# Nanobody variants against 8-oxo-dGTP diphosphatase

The target is a bacterial 8-oxo-dGTP diphosphatase: MLDIVAAILTNENDEILITKIAEGKNNGGCFEFPGGKIENGETRREALAREVKEELDIDIKVGEYFGESVYNDGGLGIKLNAFKGEIVSGDIKLSVHDEYKWVKKDELKDFKFLPADEKIVEELIAN

The starting nanobody, numbered sequentially rather than by an antibody scheme: EVQLVESGGGLVQPGRSLTLSCAASGFTFSRNPMGWYRQAPGKQRELVAAILGGQTDYADSVKGRFTISRDNAKNSIYLQMNSLRPEDTALYYCAKLNHPKLFLFNDDAVDYWGQGTQVTVSS

The two are predicted to dock like this:
């Protein structure tokens, strides 16, 4: 099972940050929650802060664990570990995504997400 | 341009070991998931091992016998194959995967394939 991390970042208006995968890559045009890989020696929270800084050029406070989404096929799998968080400092500067949006929780259904992120979206909407 | 060059294949007896190597260029190596696939005669290509950051995973058929590793300084991945069996006979491909969240899809998960290196395990 390959563990990855993702951030459910909220702002003062209870909006959630979603990011659009760059056009021209496989599954370009889909949205995801920002995050990525865990390097050797990192905790999940450390990896998340690093990935968000690399992708969005912001510093975040990583909050509570929200939940997981497991996606597997043929004996191999990924586990998306989602954490709540907030921006502490910086302005979003995209390095790998085409765009970002702040959206209300009930608007999440209007966007196409990657398969692993869809389970997180379902959980967010259900709460 | 992306290049993936495999080496290390060969003919070996059952129970022996081989190490496959894949040298990569033309992309940011450390940021991309990488994998080893294999295709046995008459079968579909299957993911054997994957590496993403500091994490690895394996197909059930090779778990405990095969080890994938990565050397970011050399832009290379390796597959150490121990206790080889005749059923491990296949063409082994190095692959650059497209996105951390798209592992395990068939060919849609792979951006670039190597040419392959043949491993033959015969008694």
């Amino acid at each position: 099972m390959l563990d990855i991390v993702a951030a459910i970042l909220t702002n003062e208006n209870d909006e959630i940050l979603i990011t659009k995968i760059a056009e021209g890559k496989n599954n370009g045009g889909c949205f995801e929650f920002p995050g990525g890989k865990i390097e050797n020696g990192e905790t999940r929270r450390e990896a998340l802060a690093r990935e968000v800084k690399e992708e969005l050029d912001i510093d975040i406070k990583v909050g509570e664990y929200f939940g997981e989404s497991v996606y597997n096929d043929g004996g191999l799998g990924i586990k998306l570990n989602a954490f709540k968080g907030e921006i502490v400092s910086g302005d979003i500067k995209l390095s790998v995504h085409d765009e970002y949006k702040w959206v209300k929780k009930d608007e999440l259904k209007d966007f196409k997400f990657l398969p692993a992120d869809e389970k997180i979206v379902e959980e967010l909407i259900a709460n | 341009e992306v290049q993936l060059v495999e080496s290390g294949g060969g003919l070996v007896q059952p129970g022996r070991s081989l190490t496959l190597s894949c040298a990569a260029s033309g992309f940011t190596f450390s940021r991309n998931p990488m994998g080893w696939y294999r295709q046995a005669p008459g079968k579909q290509r299957e993911l054997v091992a994957a590496i993403l950051g500091g994490q690895t995973d394996y197909a059930d058929s090779v778990k405990g016998r095969f080890t994938i590793s990565r050397d970011n300084a050399k832009n290379s991945i390796y597959l150490q194959m121990n206790s080889l069996r005749p059923e491990d006979t296949a063409l082994y491909y190095c692959a650059k995967l497209n996105h951390p969240k798209l592992f395990l899809f068939n060919d849609d998960a792979v951006d670039y394939w190597g040419q392959g290196t043949q491993v033959t395990v015969s008694s």

All structures and binding effects here are computed predictions, and experiments might show something different.

## CDR3 and CDR1

What do H99K/L104W do to the binder's CDR3?

Prediction: The effect is strongly negative, and the starting design remains the incumbent, the best so far. Binder H99 hydrogen-bonds to target E32 and rests against I21, while binder L104 lies on target L76 and G77. The candidate cannot be placed reliably on the target, so either substitution, or both, could be responsible.

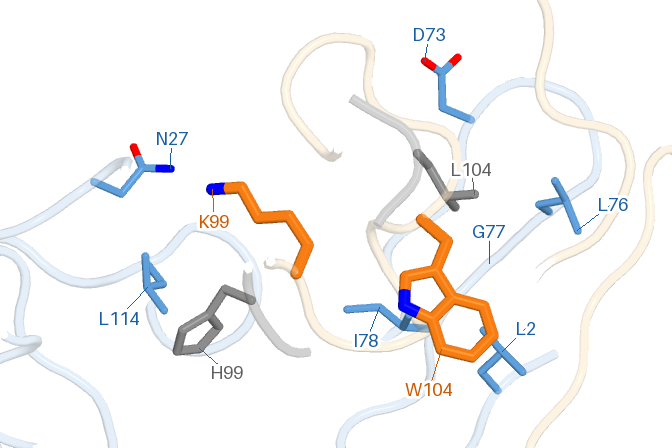
H99K/L104W laid onto the earlier pose near target N27, L76, G77 and L114, with old side chains gray, new ones orange and target residues blue. In every panel, a dashed line is a polar contact in that particular model; only those that persist from model to model count as bonds in the text.

How does P33F in CDR1 fare?

Prediction: Binding is stronger in the model, and P33F is carried forward. The proline has no steady partner, whereas phenylalanine reaches target L2, plausibly helping by covering a hydrophobic side chain. Elsewhere, binder R31 and D60 gain backbone hydrogen bonds to target K37 and G74, respectively, and binder L102 meets target N26.

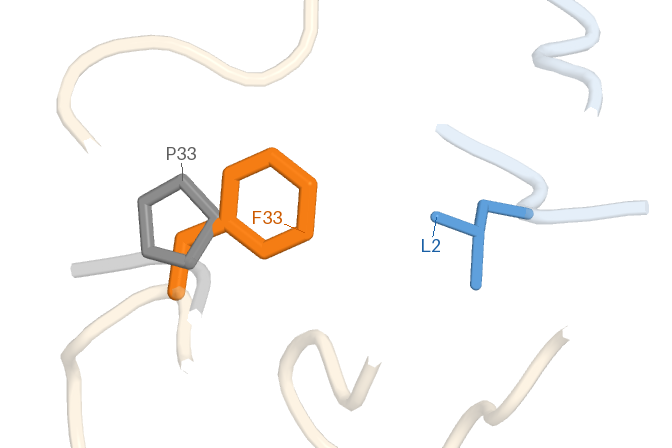
P33F beside target L2.

## CDR2 and the base of CDR3

What follows from Q55K/Y58L in CDR2?

Prediction: The pair is deleterious, so the incumbent stands. Binder Q55 hydrogen-bonds to the backbone of target D3; lysine still lies against L2 and D3 but lacks that bond. Binder position 58 only grazes target G75 and L76 with either side chain. The lost bond may matter, but the two substitutions cannot be separated.

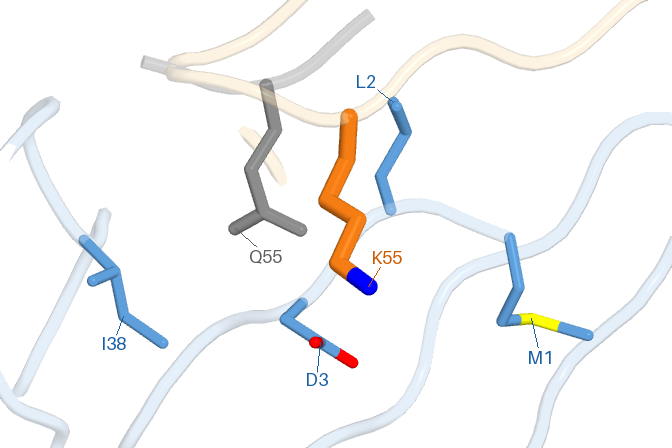
Q55K near target M1, L2, D3 and I38.

What happens with N98D in CDR3?

Prediction: The effect is neutral, and this candidate is not kept. Binder N98 only brushes target N26, while aspartate forms a salt bridge with target K25. One reading is that the attraction merely repays the cost of taking both charges partly out of water.

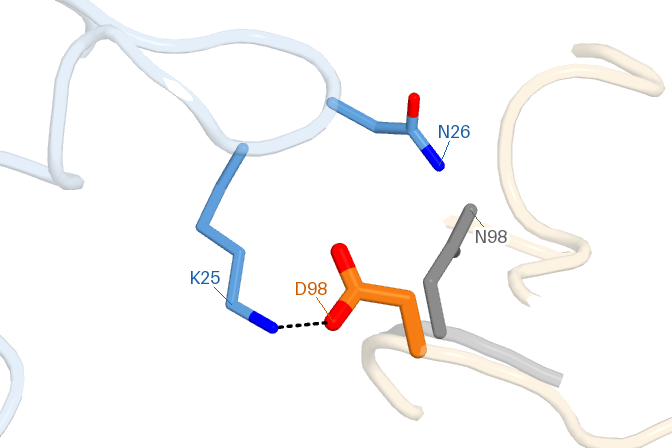
N98D beside target K25 and N26.

How does CDR2 respond to G53H?

Prediction: Modelled binding is weaker, and glycine stays. Binder G53 skims target K37, I38 and E39. Histidine presses against target E39 and N40 and hydrogen-bonds to the N40 backbone. These added contacts do not explain the decline, though the loop may need glycine's small size or backbone freedom.

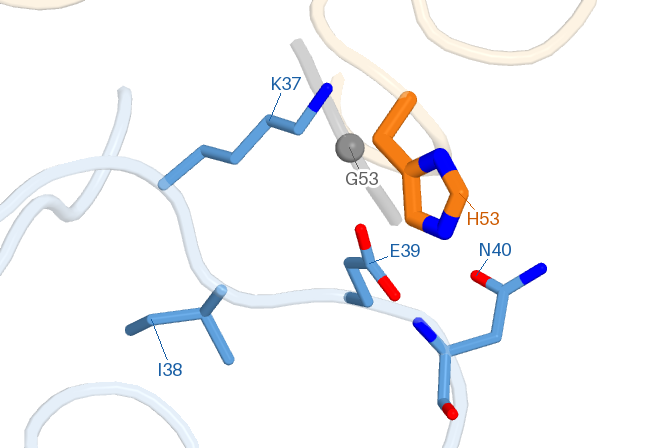
G53H near target K37, I38, E39 and N40.

## The middle of CDR3 and the flank of CDR1

What does K101F do in CDR3?

Prediction: It is strongly deleterious and is dropped. Binder K101 forms salt bridges with target E32 and D117 while lying against I4, L80 and L114. With phenylalanine, no dependable binding arrangement emerges. Its ring offers neither a charge nor a hydrogen-bond donor, which probably leaves the two acids without a partner.

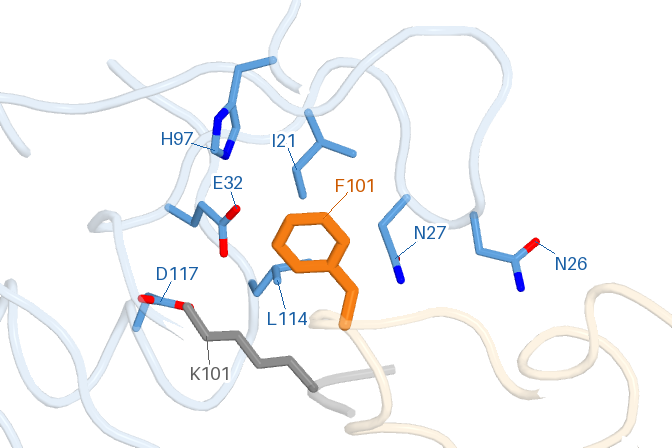
K101F with target E32, L114 and D117 among the surrounding residues.

What is the effect of F29V in CDR1?

Prediction: The effect is positive, and F29V joins P33F in the incumbent. Neither side chain holds a lasting contact with the target, and binder R31 loses its backbone bond to target K37 and its salt bridge with target E54. The contacts do not account for the gain; a change in the shape of CDR1 is one possibility.

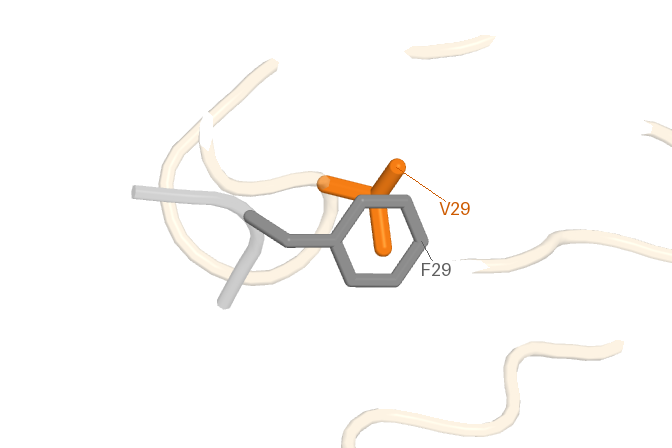
F29V, with no target residue close enough to be drawn.

How do N98D/K101H fare together?

Prediction: Computed binding is much stronger, and both substitutions are carried forward. Binder H101 replaces lysine's salt bridges to target E32 and D117 with hydrogen bonds and stays against L80, L114 and A116. A bond to the backbone of target F33 disappears, and a backbone-to-backbone bond with target A116 forms. Binder D98 only brushes target N26 and N27.

Elsewhere, binder L52 reaches target I4, binder H99 meets target L114, and binder K63 bonds to the backbone of target G75. Binder Q55 lets go of target D3, and binder L104 of target Y71. Since N98D alone is neutral in an earlier background, K101H is the likelier contributor, though it is never tested alone. A compact, polar ring may suit a pocket that mixes acids with hydrophobic walls.

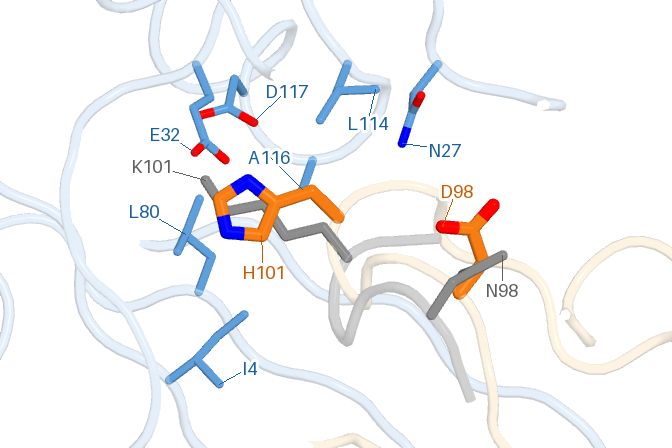
N98D/K101H near target N27, E32, L80, L114, A116 and D117.

## Around target L2, L76 and N27

What comes of D57E/Y58F in CDR2?

Prediction: The effect is strongly negative, leaving the incumbent in place. Binder D57 hydrogen-bonds to the backbones of target M1 and G77, but the longer glutamate keeps only the M1 bond. Binder position 58 remains marginal. The backbone bond between binder G54 and target I38 also goes, as do the contacts of binder F33 with target I78 and binder L52 with target I4. The extra length may displace CDR2, although Y58F could contribute.

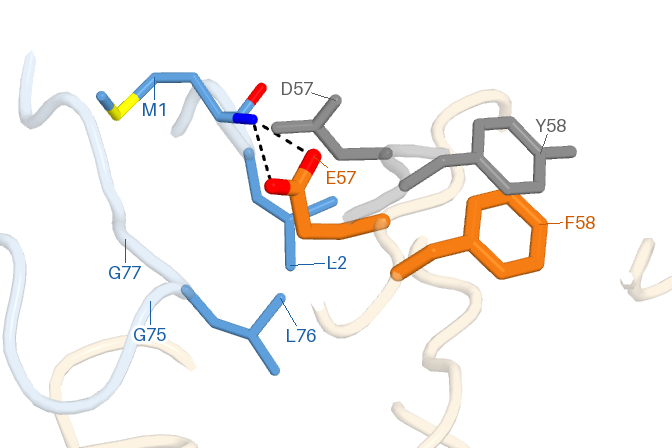
D57E/Y58F near target M1, L2, G75, L76 and G77.

What about R31K/L102V, spanning CDR1 and CDR3?

Prediction: Binding is expected to be weaker, so neither is retained. Binder position 31 hardly reaches target K37 with either residue. Binder L102 rests on target N27, whereas valine meets target P115 instead, and binder K63 loses its bond to target G75. That rearrangement may be costly, but neither substitution is isolated.

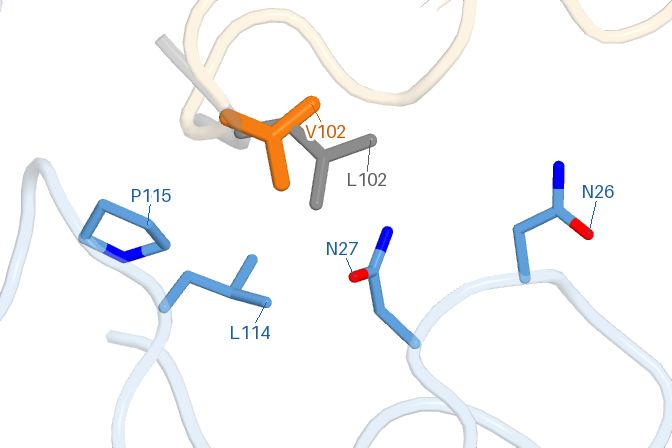
L102V near target N26, N27, L114 and P115.

What does F105Y change in CDR3?

Prediction: It is neutral, and phenylalanine stays. Both rings contact target Y71, L76 and I78. Tyrosine adds a backbone hydrogen bond with target Y71 but gives up contact with D73 and G77. The shared aromatic packing may be what counts here.

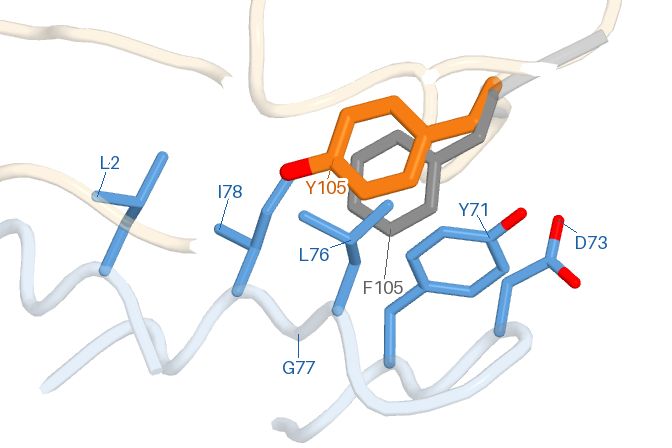
F105Y near target Y71, D73, L76, G77 and I78.

How does D57F in CDR2 compare with the incumbent?

Prediction: This candidate is strongly deleterious and is set aside. It has no reliable modelled placement on the target. A phenyl ring cannot accept aspartate's hydrogen bonds from the backbones of target M1 and G77. Together with the glutamate candidate, this suggests that both polarity and length matter at binder position 57.

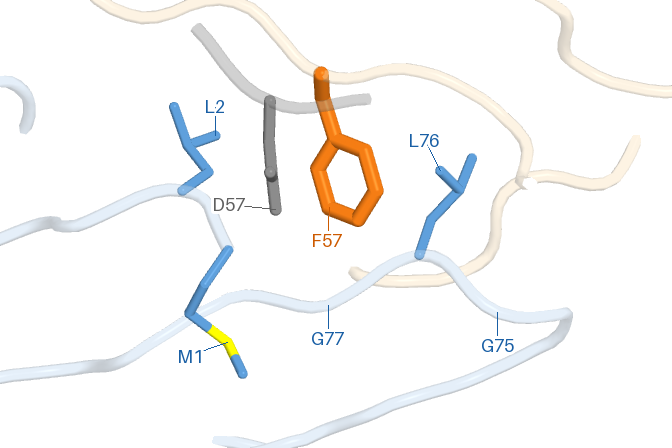
D57F near target M1, L2, L76 and G77.

## The CDR3 tip and the edges of CDR2

What happens when L102K brings a charge into CDR3?

Prediction: Modelled binding is essentially unchanged, and leucine is retained. Both side chains rest on target N27. Lysine's long hydrocarbon stem may stand in for leucine, keeping a contact that the shorter valine does not make.

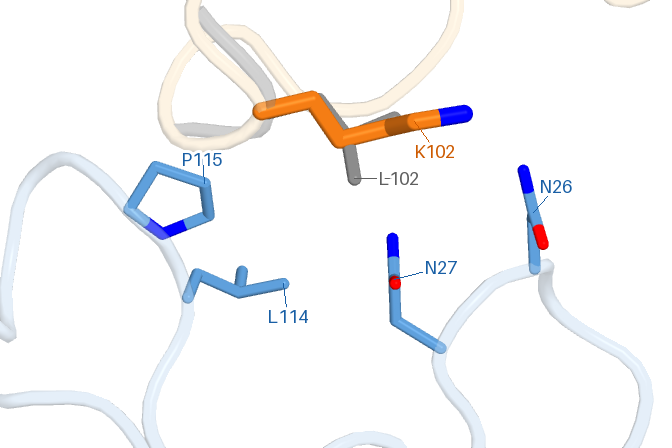
L102K near target N26, N27, L114 and P115.

What do G54R/H101Y do across CDR2 and CDR3?

Prediction: Their effect is strongly negative, and the incumbent holds. Binder R54 contacts and hydrogen-bonds to target N40, but glycine's backbone bond with target I38 is gone. Binder Y101 keeps much of histidine's packing and bonds to the backbone of target G36, yet loses the hydrogen bonds to target E32 and D117. Either loss could explain the decline.

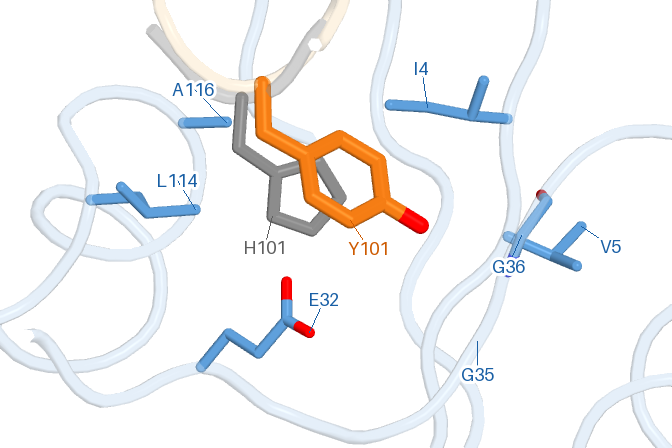
H101Y near target I4, E32, G36, L114 and A116.

How does A59Q at the end of CDR2 fare?

Prediction: The substitution is neutral and is not adopted. Alanine and glutamine both only skim target G74 and L76, so the longer side chain appears to find no useful partner.

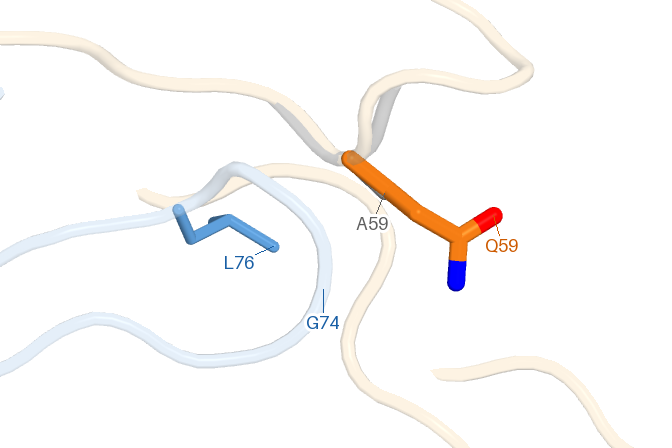
A59Q beside target G74 and L76.

What is the effect of F103M in CDR3?

Prediction: Computed binding is about the same, so the incumbent is unchanged. Methionine keeps phenylalanine's contacts with target S69, Y71, I78 and A116 while losing V70 and P115. Binder Q55 regains target D3, and binder K63 releases target G75. A flexible hydrophobic chain seems able to cover enough of this patch.

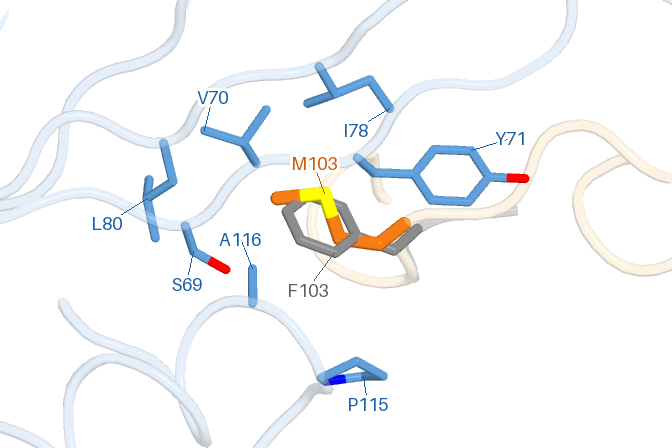
F103M near target S69, V70, Y71, I78, P115 and A116.

## The whole interface

The best design overall carries F29V/P33F/N98D/K101H and is predicted to bind much more strongly than the start: EVQLVESGGGLVQPGRSLTLSCAASGFTVSRNFMGWYRQAPGKQRELVAAILGGQTDYADSVKGRFTISRDNAKNSIYLQMNSLRPEDTALYYCAKLDHPHLFLFNDDAVDYWGQGTQVTVSS

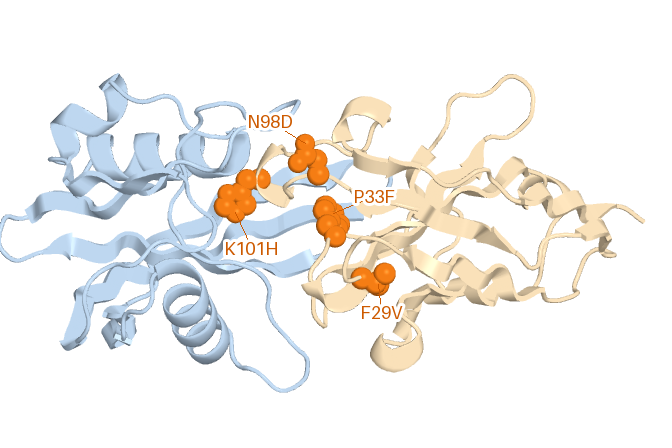
The final complex, with the target pale blue, the binder pale orange and the side chains that differ from the start as orange spheres.

The predictions favor two polar anchors. Binder position 101 should engage target E32 and D117: lysine serves, and histidine, alongside D98, does best. Binder position 57 favors a short aspartate linking the backbones of target M1 and G77. Binder H99 supplies a further hydrogen bond to target E32.

Around these anchors, the predictions favor hydrophobic cover: binder F33 on target L2 and I78, phenylalanine or methionine at 103, and phenylalanine or tyrosine at 105, both positions against target Y71 and I78. They also favor valine at binder position 29, leucine or lysine at 102, and glycine at 53 and perhaps 54.

The changes to avoid are phenylalanine at either anchor, bulk at 53 and, on the less certain evidence of paired substitutions, glutamate at 57, tyrosine at 101 and H99K/L104W. Extra contacts alone do not ensure stronger predicted binding, so preserving the anchors' polar partners comes first.